Client: An arginine sits in a loop of my target, an ArsR family transcriptional regulator from Lachnospiraceae, near a run of leucines and some acidic residues. What suits a nanobody to that surface?

The target sequence: MSEETLFELTDLFKILGDPTRIKLILLLANREYCVSELADQIGTTHSAISHQLSLLRAKRLLYKRKSGRQIYYTLAKRKIIILIEAGQMILKQKDSESVKH

The starting nanobody: QVQLVESGGGPVEAGGSLRLSCAASGRTSSIENMAWFRQAPGKEREFLSVLMWPIGIASIADSVKGRFTMSRDPAKITVYLQMNGLKPEDTAVYYCAANRGGPGRRPRRPESYDDWGQGTQVTVSS

Co-folded model of the target and the binder:
């Protein structure tokens, strides 16, 4: 693994280190959404959602599409869902195989 | 169409707890959101919670955050509303609702829901 790839991988995991960004990724994997829908689903402001979407777009994780007066977002790199699912599997396995310390 | 059946309502003392259930049947493969609303006499329907069915993530209205939680059983196509620390002000008819989603459908608005249960009465005595 090159040092450049190591830093790029680290940046990818930092994107996943936020509960709002994980919720956005999961929602956007299901279908496209506009900012107001995402704000409603998550229970926060338009400006907070817009900020998070711009962070994800800067990492090229989202597409956007204009339809009428609305801008819709969708997930571009769907394989990121595999990382989230792997994390869930790790968290679930702990209880059945744990050894007391 | 989706048929929704609420259960678990009834009288409860202030400070008590209830768990409401809503079972979905019919054309359930199209469900995107399932939600709980309530309506007190003379008031408009109030949003309480919504669960995005395909991913199992729920949002709770600020007014009941910390007291109410929403969950699901995907095998039974059923959602639950766990209500703790009940107050007389929580007295209302509680409705389950479902929608198919789509552009312009806001999940916290009652107008965005296609199918409704008949409601279950919750009465909180002091």
């Amino acid at each position: 693994m090159s040092e450049e790839t190591l830093f790029e991988l680290t940046d990818l995991f930092k994107i996943l280190g936020d509960p709002t960004r994980i919720k956005l990724i999961l929602l956007l994997a299901n279908r496209e959404y506009c900012v107001s829908e995402l704000a409603d689903q998550i229970g926060t402001t338009h400006s907070a959602i817009s900020h998070q979407l711009s962070l994800l777009r800067a990492k090229r994780l989202l597409y956007k599409r204009k339809s009428g007066r609305q801008i819709y977002y969708t997930l571009a790199k769907r394989k990121i869902i595999i990382l989230i699912e792997a994390g869930q599997m790790i968290l679930k396995q702990k209880d059945s195989e744990s050894v007391k310390h | 169409q989706v048929q929704l059946v609420e259960s678990g309502g009834g009288p409860v003392e202030a400070g008590g707890s209830l768990r409401l259930s809503c079972a979905a049947s019919g054309r359930t493969s199209s469900i995107e959101n399932m939600a709980w609303f309530r309506q007190a006499p003379g008031k408009e329907r109030e949003f309480l919670s919504v669960l995005m069915w395909p991913i199992g993530i729920a949002s709770i209205a600020d007014s009941v955050k910390g007291r109410f939680t929403m969950s699901r059983d995907p095998a039974k196509i059923t959602v639950y509303l766990q209500m703790n620390g009940l107050k007389p002000e929580d007295t209302a008819v509680y409705y389950c609702a479902a929608n198919r989603g789509g552009p312009g459908r806001r999940p916290r608005r009652p107008e965005s829901y296609d199918d409704w249960g008949q409601g279950t009465q919750v009465t909180v005595s002091s």

Consultant: That is the target's Arg31, numbering each chain sequentially rather than by an antibody scheme. All structures and binding effects here are computed, not measured. The starting nanobody has no reliable placement on the target.

Client: What does Glu32→Asp do in the binder's CDR1?

Consultant: The glutamate has no contacts we can trust yet. Shortening it is predicted to be harmful. The variant cannot be placed reliably either, so no contact explains the result, and we keep the start.

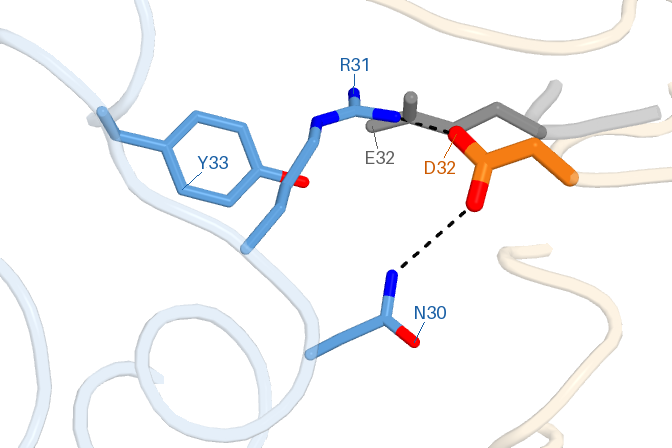
Glu32→Asp near target Asn30, Arg31 and Tyr33, with the old side chain gray, the new one orange and target residues blue. The close-ups each come from a single predicted structure, whose polar contacts are dashed; the text counts only contacts that most of the models share.

Client: And Arg106→Ser in CDR3?

Consultant: This arginine also has no dependable contacts. With serine, the nanobody is predicted to bind more tightly, and it becomes the working design. A credible pose emerges, with the serine just grazing the target's Asp40. Removing bulk may let the loop settle against the surface.

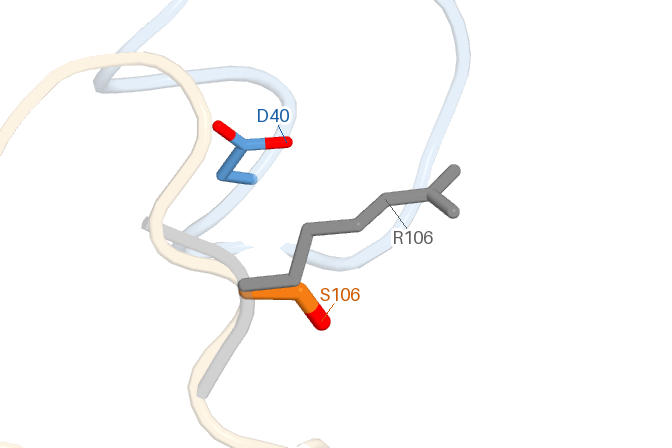
Arg106→Ser beside target Asp40, with the old binder laid onto the new pose.

Client: What about Glu32→Tyr on that background?

Consultant: The binder's glutamate now forms a salt bridge with target Arg31, hydrogen-bonds to target Tyr33, and rests against that ring and Gln41. The mutation is predicted to be very harmful. The pose becomes uncertain, probably because a bulky, neutral ring cannot replace the charge pairing. Glutamate stays.

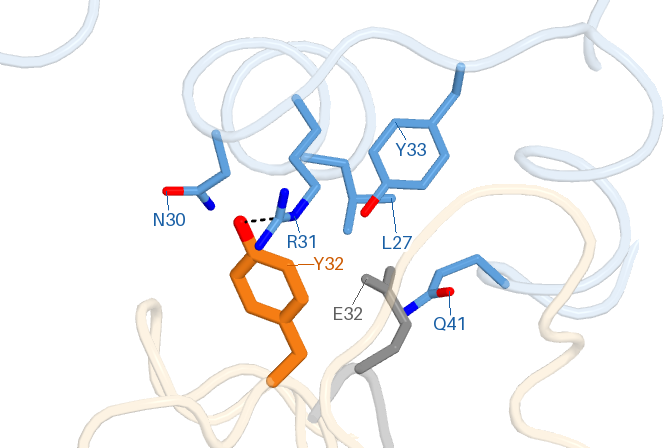
Glu32→Tyr among target Asn30, Arg31, Tyr33 and Gln41.

Client: How does Ile55→Tyr fare in CDR2?

Consultant: The isoleucine lies against the target's Leu26 and Leu27. Tyrosine is predicted to be helpful, and we carry it forward. It contacts Leu26 and Ala29, and its broad ring may cover this nonpolar patch better. The pose shifts too: binder Glu32 leaves target Tyr33, hydrogen-bonds to Asn30 and leans on Arg31. Binder Met52 reaches target Asn30, while binder Pro103 loses touch with target Glu37.

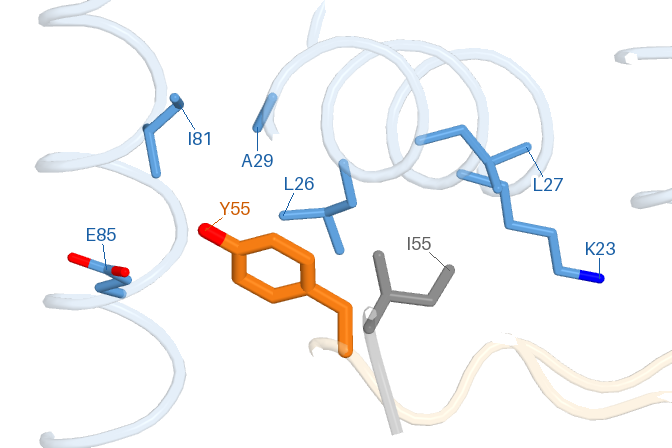
Ile55→Tyr near target Leu26, Leu27, Ala29 and Glu85.

Client: What happens with Gly104→Ala in CDR3?

Consultant: The glycine's backbone hydrogen-bonds to the target's Glu37. With alanine, the design is predicted to bind far more weakly, so we leave it behind. No trustworthy pose remains. Perhaps there is no room for a methyl group, or the loop needs backbone angles that favor glycine.

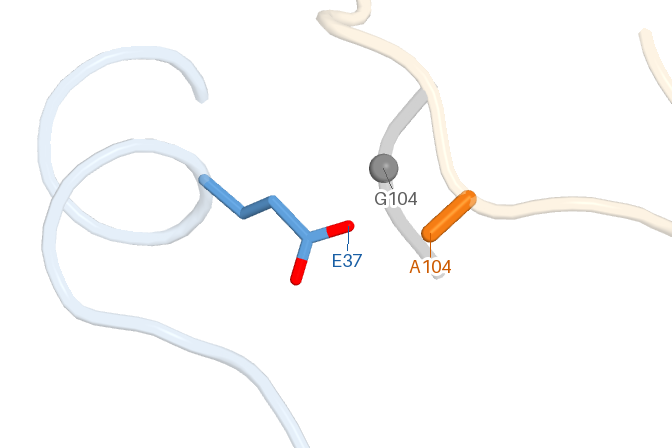
Gly104→Ala beside target Glu37, with the variant laid onto the earlier design's pose.

Client: And Arg108→Asp, further along that loop?

Consultant: The arginine lies against the target's Asp40 and hydrogen-bonds to its backbone. Reversing the charge is predicted to be severely harmful, and the nanobody can no longer be placed with confidence. Aspartate probably lacks the reach, and it brings an acid toward an acid. We keep arginine.

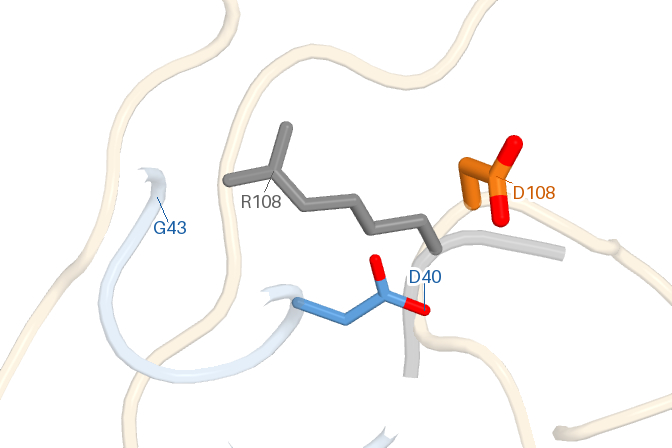
Arg108→Asp near target Asp40 and Gly43, with the variant laid onto the earlier design's pose.

Client: What about its neighbor, with Pro107→Asp?

Consultant: The proline nestles against the target's Asp40 and Gln41. This variant is predicted to bind much more weakly and is dropped. Its placement is unreliable, plausibly because the loop loses a stiffening ring and gains a charge that Asp40 repels.

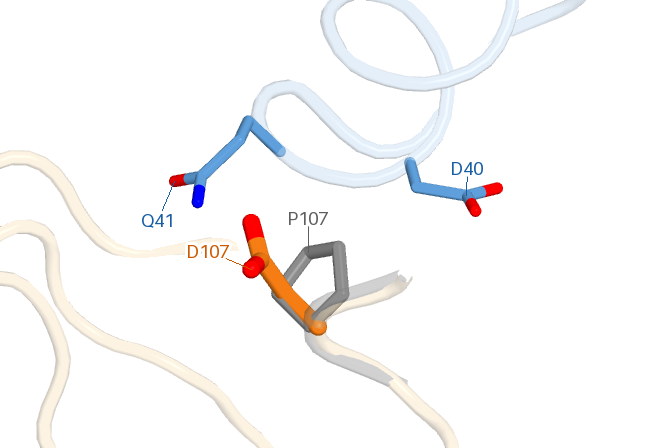
Pro107→Asp near target Asp40 and Gln41, with the variant laid onto the earlier design's pose.

Client: How about Pro103→Ile in the same loop?

Consultant: That proline rests on the target's Tyr72. Isoleucine is predicted to be strongly harmful, leaving no convincing pose, so we set it aside. A side chain that branches next to the backbone may fit poorly here, even though it is nonpolar.

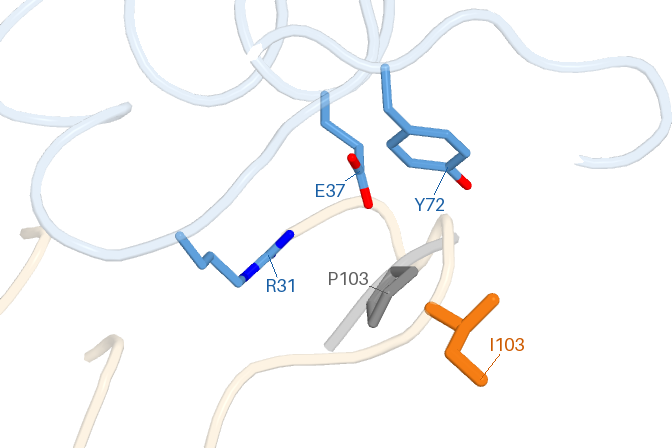
Pro103→Ile near target Arg31, Glu37 and Tyr72, with the variant laid onto the earlier design's pose.

Client: What does Asp114→Gly do, toward the end of CDR3?

Consultant: The aspartate has no steady contact with the target. The mutation is predicted to be helpful and joins the working design. Glycine makes no lasting contact either, and binder Glu32 stops leaning on target Arg31, so the contacts do not explain the gain. An indirect effect on loop shape or charge is possible.

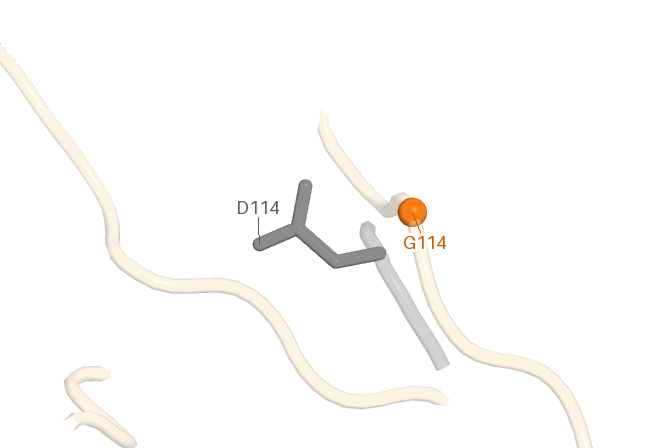
Asp114→Gly, with no target residue close enough to be drawn.

Client: Back in CDR2, what about Tyr55→Leu?

Consultant: The tyrosine covers the target's Leu26 and Ala29. The leucine version is predicted to bind far more weakly and has no dependable pose. Being hydrophobic is apparently not enough, and the ring's breadth or its hydroxyl may matter. Tyrosine stays.

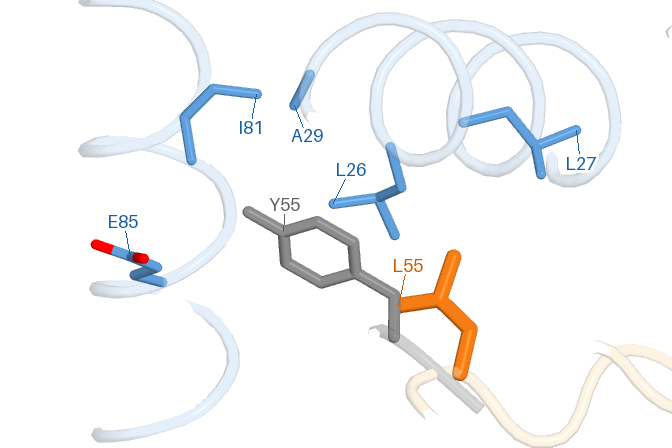
Tyr55→Leu near target Leu26, Ala29 and Glu85.

Client: And Gly104→Ser?

Consultant: The binder's glycine still offers its backbone to target Glu37. Serine is predicted to be very harmful, and we retain glycine. As with alanine, the pose becomes doubtful, which suggests that even a small side chain disturbs this spot, polar or not.

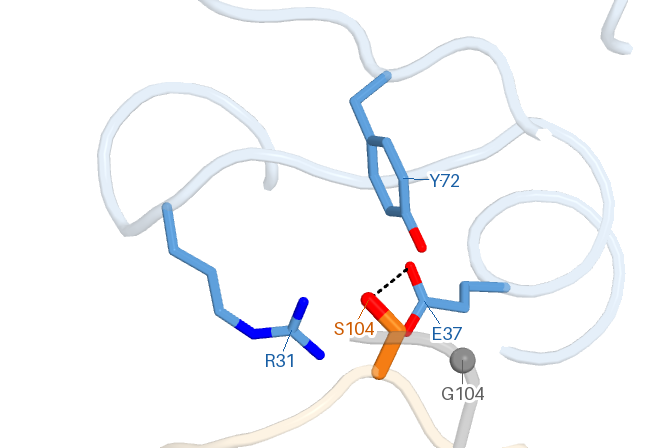
Gly104→Ser near target Arg31, Glu37 and Tyr72.

Client: What comes of Pro103→Lys?

Consultant: The binder's proline is still resting on target Tyr72. With lysine, the design is predicted to bind more tightly, and we adopt it. Lysine keeps the Tyr72 contact and lies along the target's own Glu32, forming a salt bridge with it. Unlike isoleucine, it offers a flexible chain with a charged tip, which probably outweighs the repulsion from nearby target Arg65.

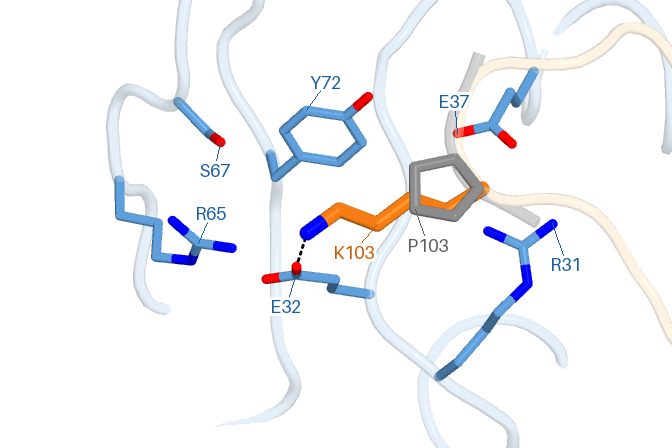
Pro103→Lys among target Glu32, Arg65 and Tyr72.

Client: What if we restore the original residue with Tyr55→Ile?

Consultant: The binder's tyrosine still sits against target Leu26 and Ala29. Reverting is predicted to be highly harmful, so the working design stands. Isoleucine allowed a pose earlier, but gives no reliable one on this background. Together with leucine, that suggests the present arrangement depends on something tyrosine supplies and these smaller aliphatic residues lack.

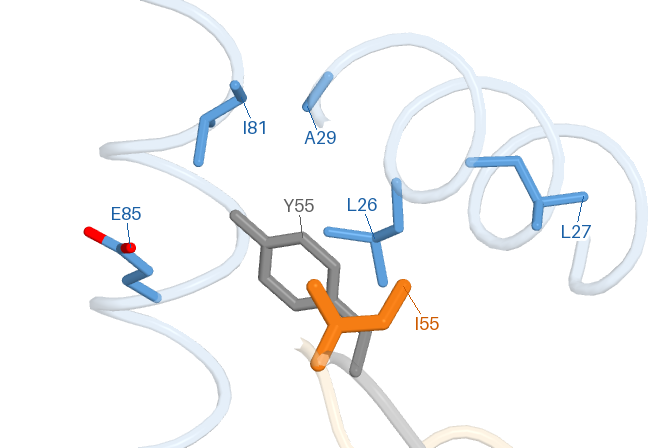
Tyr55→Ile near target Leu26, Ala29 and Glu85.

Client: How does Glu32→Asp do in the current binder?

Consultant: Here the glutamate hydrogen-bonds to target Asn30, and both leans on Arg31 and forms a salt bridge with it. Aspartate is predicted to bind more weakly, so glutamate remains. Both polar links survive, but the close packing against Arg31 goes. Elsewhere, binder Arg105 gains a backbone hydrogen bond to target Glu37, and binder Tyr55 leaves target Ala29. Length seems to count as well as charge.

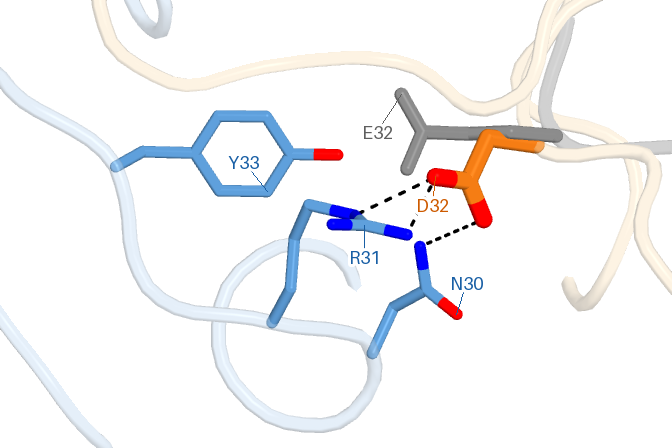
Glu32→Asp beside target Asn30, Arg31 and Tyr33.

Client: What about Met52→Phe in CDR2?

Consultant: At this stage the methionine touches the target's Leu27. Phenylalanine is predicted to be helpful and enters the working design. It spans Leu27 and Asn30, and the rigid ring probably fills that space better. The gain comes even though binder Tyr55 loses contact with target Ala29, and binder Ile57 with target Leu27.

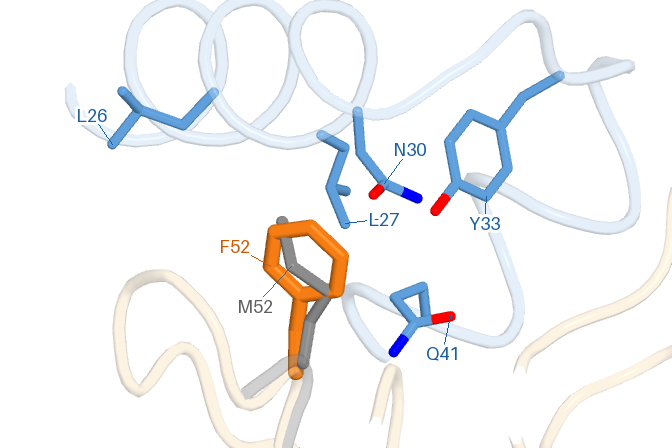
Met52→Phe near target Leu26, Leu27 and Asn30.

Client: And Phe52→Leu from there?

Consultant: The binder's ring lies across target Leu27 and Asn30. With leucine, the nanobody is predicted to bind more weakly, and we keep phenylalanine. Leucine touches the same residues, but binder Tyr55 regains target Ala29 while losing a hydrogen bond it now makes to target Glu85. The larger ring may both fill the space and help position that tyrosine.

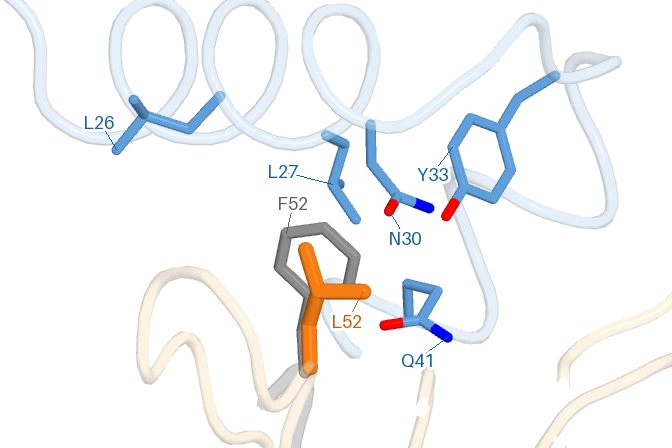
Phe52→Leu near target Leu26, Leu27 and Asn30.

Client: What does Ser59→Glu do, also in CDR2?

Consultant: The serine hydrogen-bonds to the backbone of target Gln41 and touches Ile42. Glutamate is predicted to be very harmful and is not kept. It holds onto Ile42 and forms a salt bridge with target Lys23, but gives up the backbone bond. Binder Ser106 trades a hydrogen bond to target Asp40 for simple contact, and binder Arg108 stops resting on Asp40. New hydrogen bonds, from binder Glu32 to target Tyr33 and from Arg108 to the backbone of target Ile42, apparently cannot make up for the disturbance.

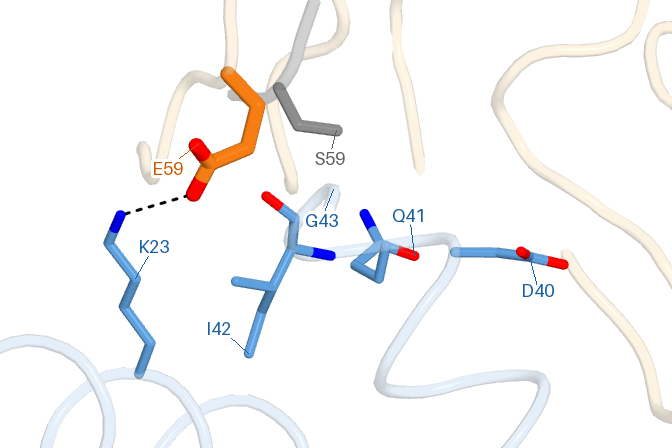
Ser59→Glu among target Lys23, Asp40, Gln41 and Ile42.

Client: Which design comes out best overall?

Consultant: The one carrying Met52→Phe/Ile55→Tyr/Pro103→Lys/Arg106→Ser/Asp114→Gly. It is predicted to bind far more tightly than the start, with a confidently modelled interface.

Its sequence: QVQLVESGGGPVEAGGSLRLSCAASGRTSSIENMAWFRQAPGKEREFLSVLFWPYGIASIADSVKGRFTMSRDPAKITVYLQMNGLKPEDTAVYYCAANRGGKGRSPRRPESYGDWGQGTQVTVSS

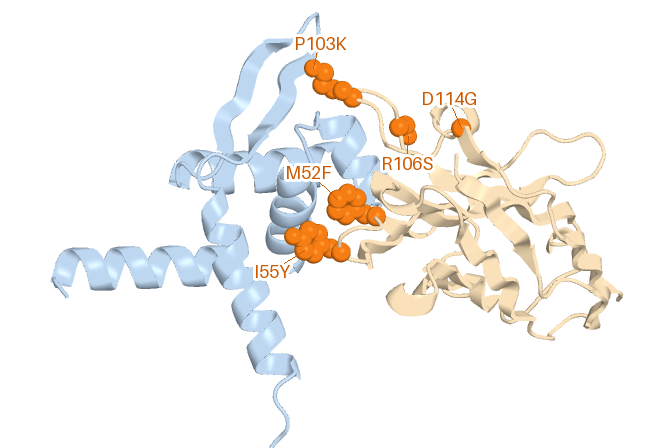
The whole final complex, with the target pale blue, the binder pale orange and the side chains that differ from the start as orange spheres.

Client: So what does this target want from a binder?

Consultant: In CDR2, the predictions favor aromatic rings: Phe52 over target Leu27 and Asn30, and Tyr55 on target Leu26 with a hydrogen bond to Glu85. They also favor a small Ser59 bonded to the backbone of target Gln41. In CDR1, they favor glutamate at 32, with the charge and length to engage target Arg31 and Asn30. Binder Asn33 bonds to target Gln41 and binder Ile57 lies against target Lys23 and Leu26, though neither is varied here.

In CDR3, they favor Lys103 pairing with target Glu32, a bare Gly104 at target Glu37, and Ser106, Pro107 and Arg108 gathered around target Asp40. Gly114 is preferred without a clear structural reason. On the binder, they argue against aliphatic replacements for the rings at 52 and 55, aspartate or tyrosine at 32, isoleucine at 103 and even small side chains at 104. They also disfavor acids at 107 and 108, and glutamate at 59 despite the salt bridge it offers.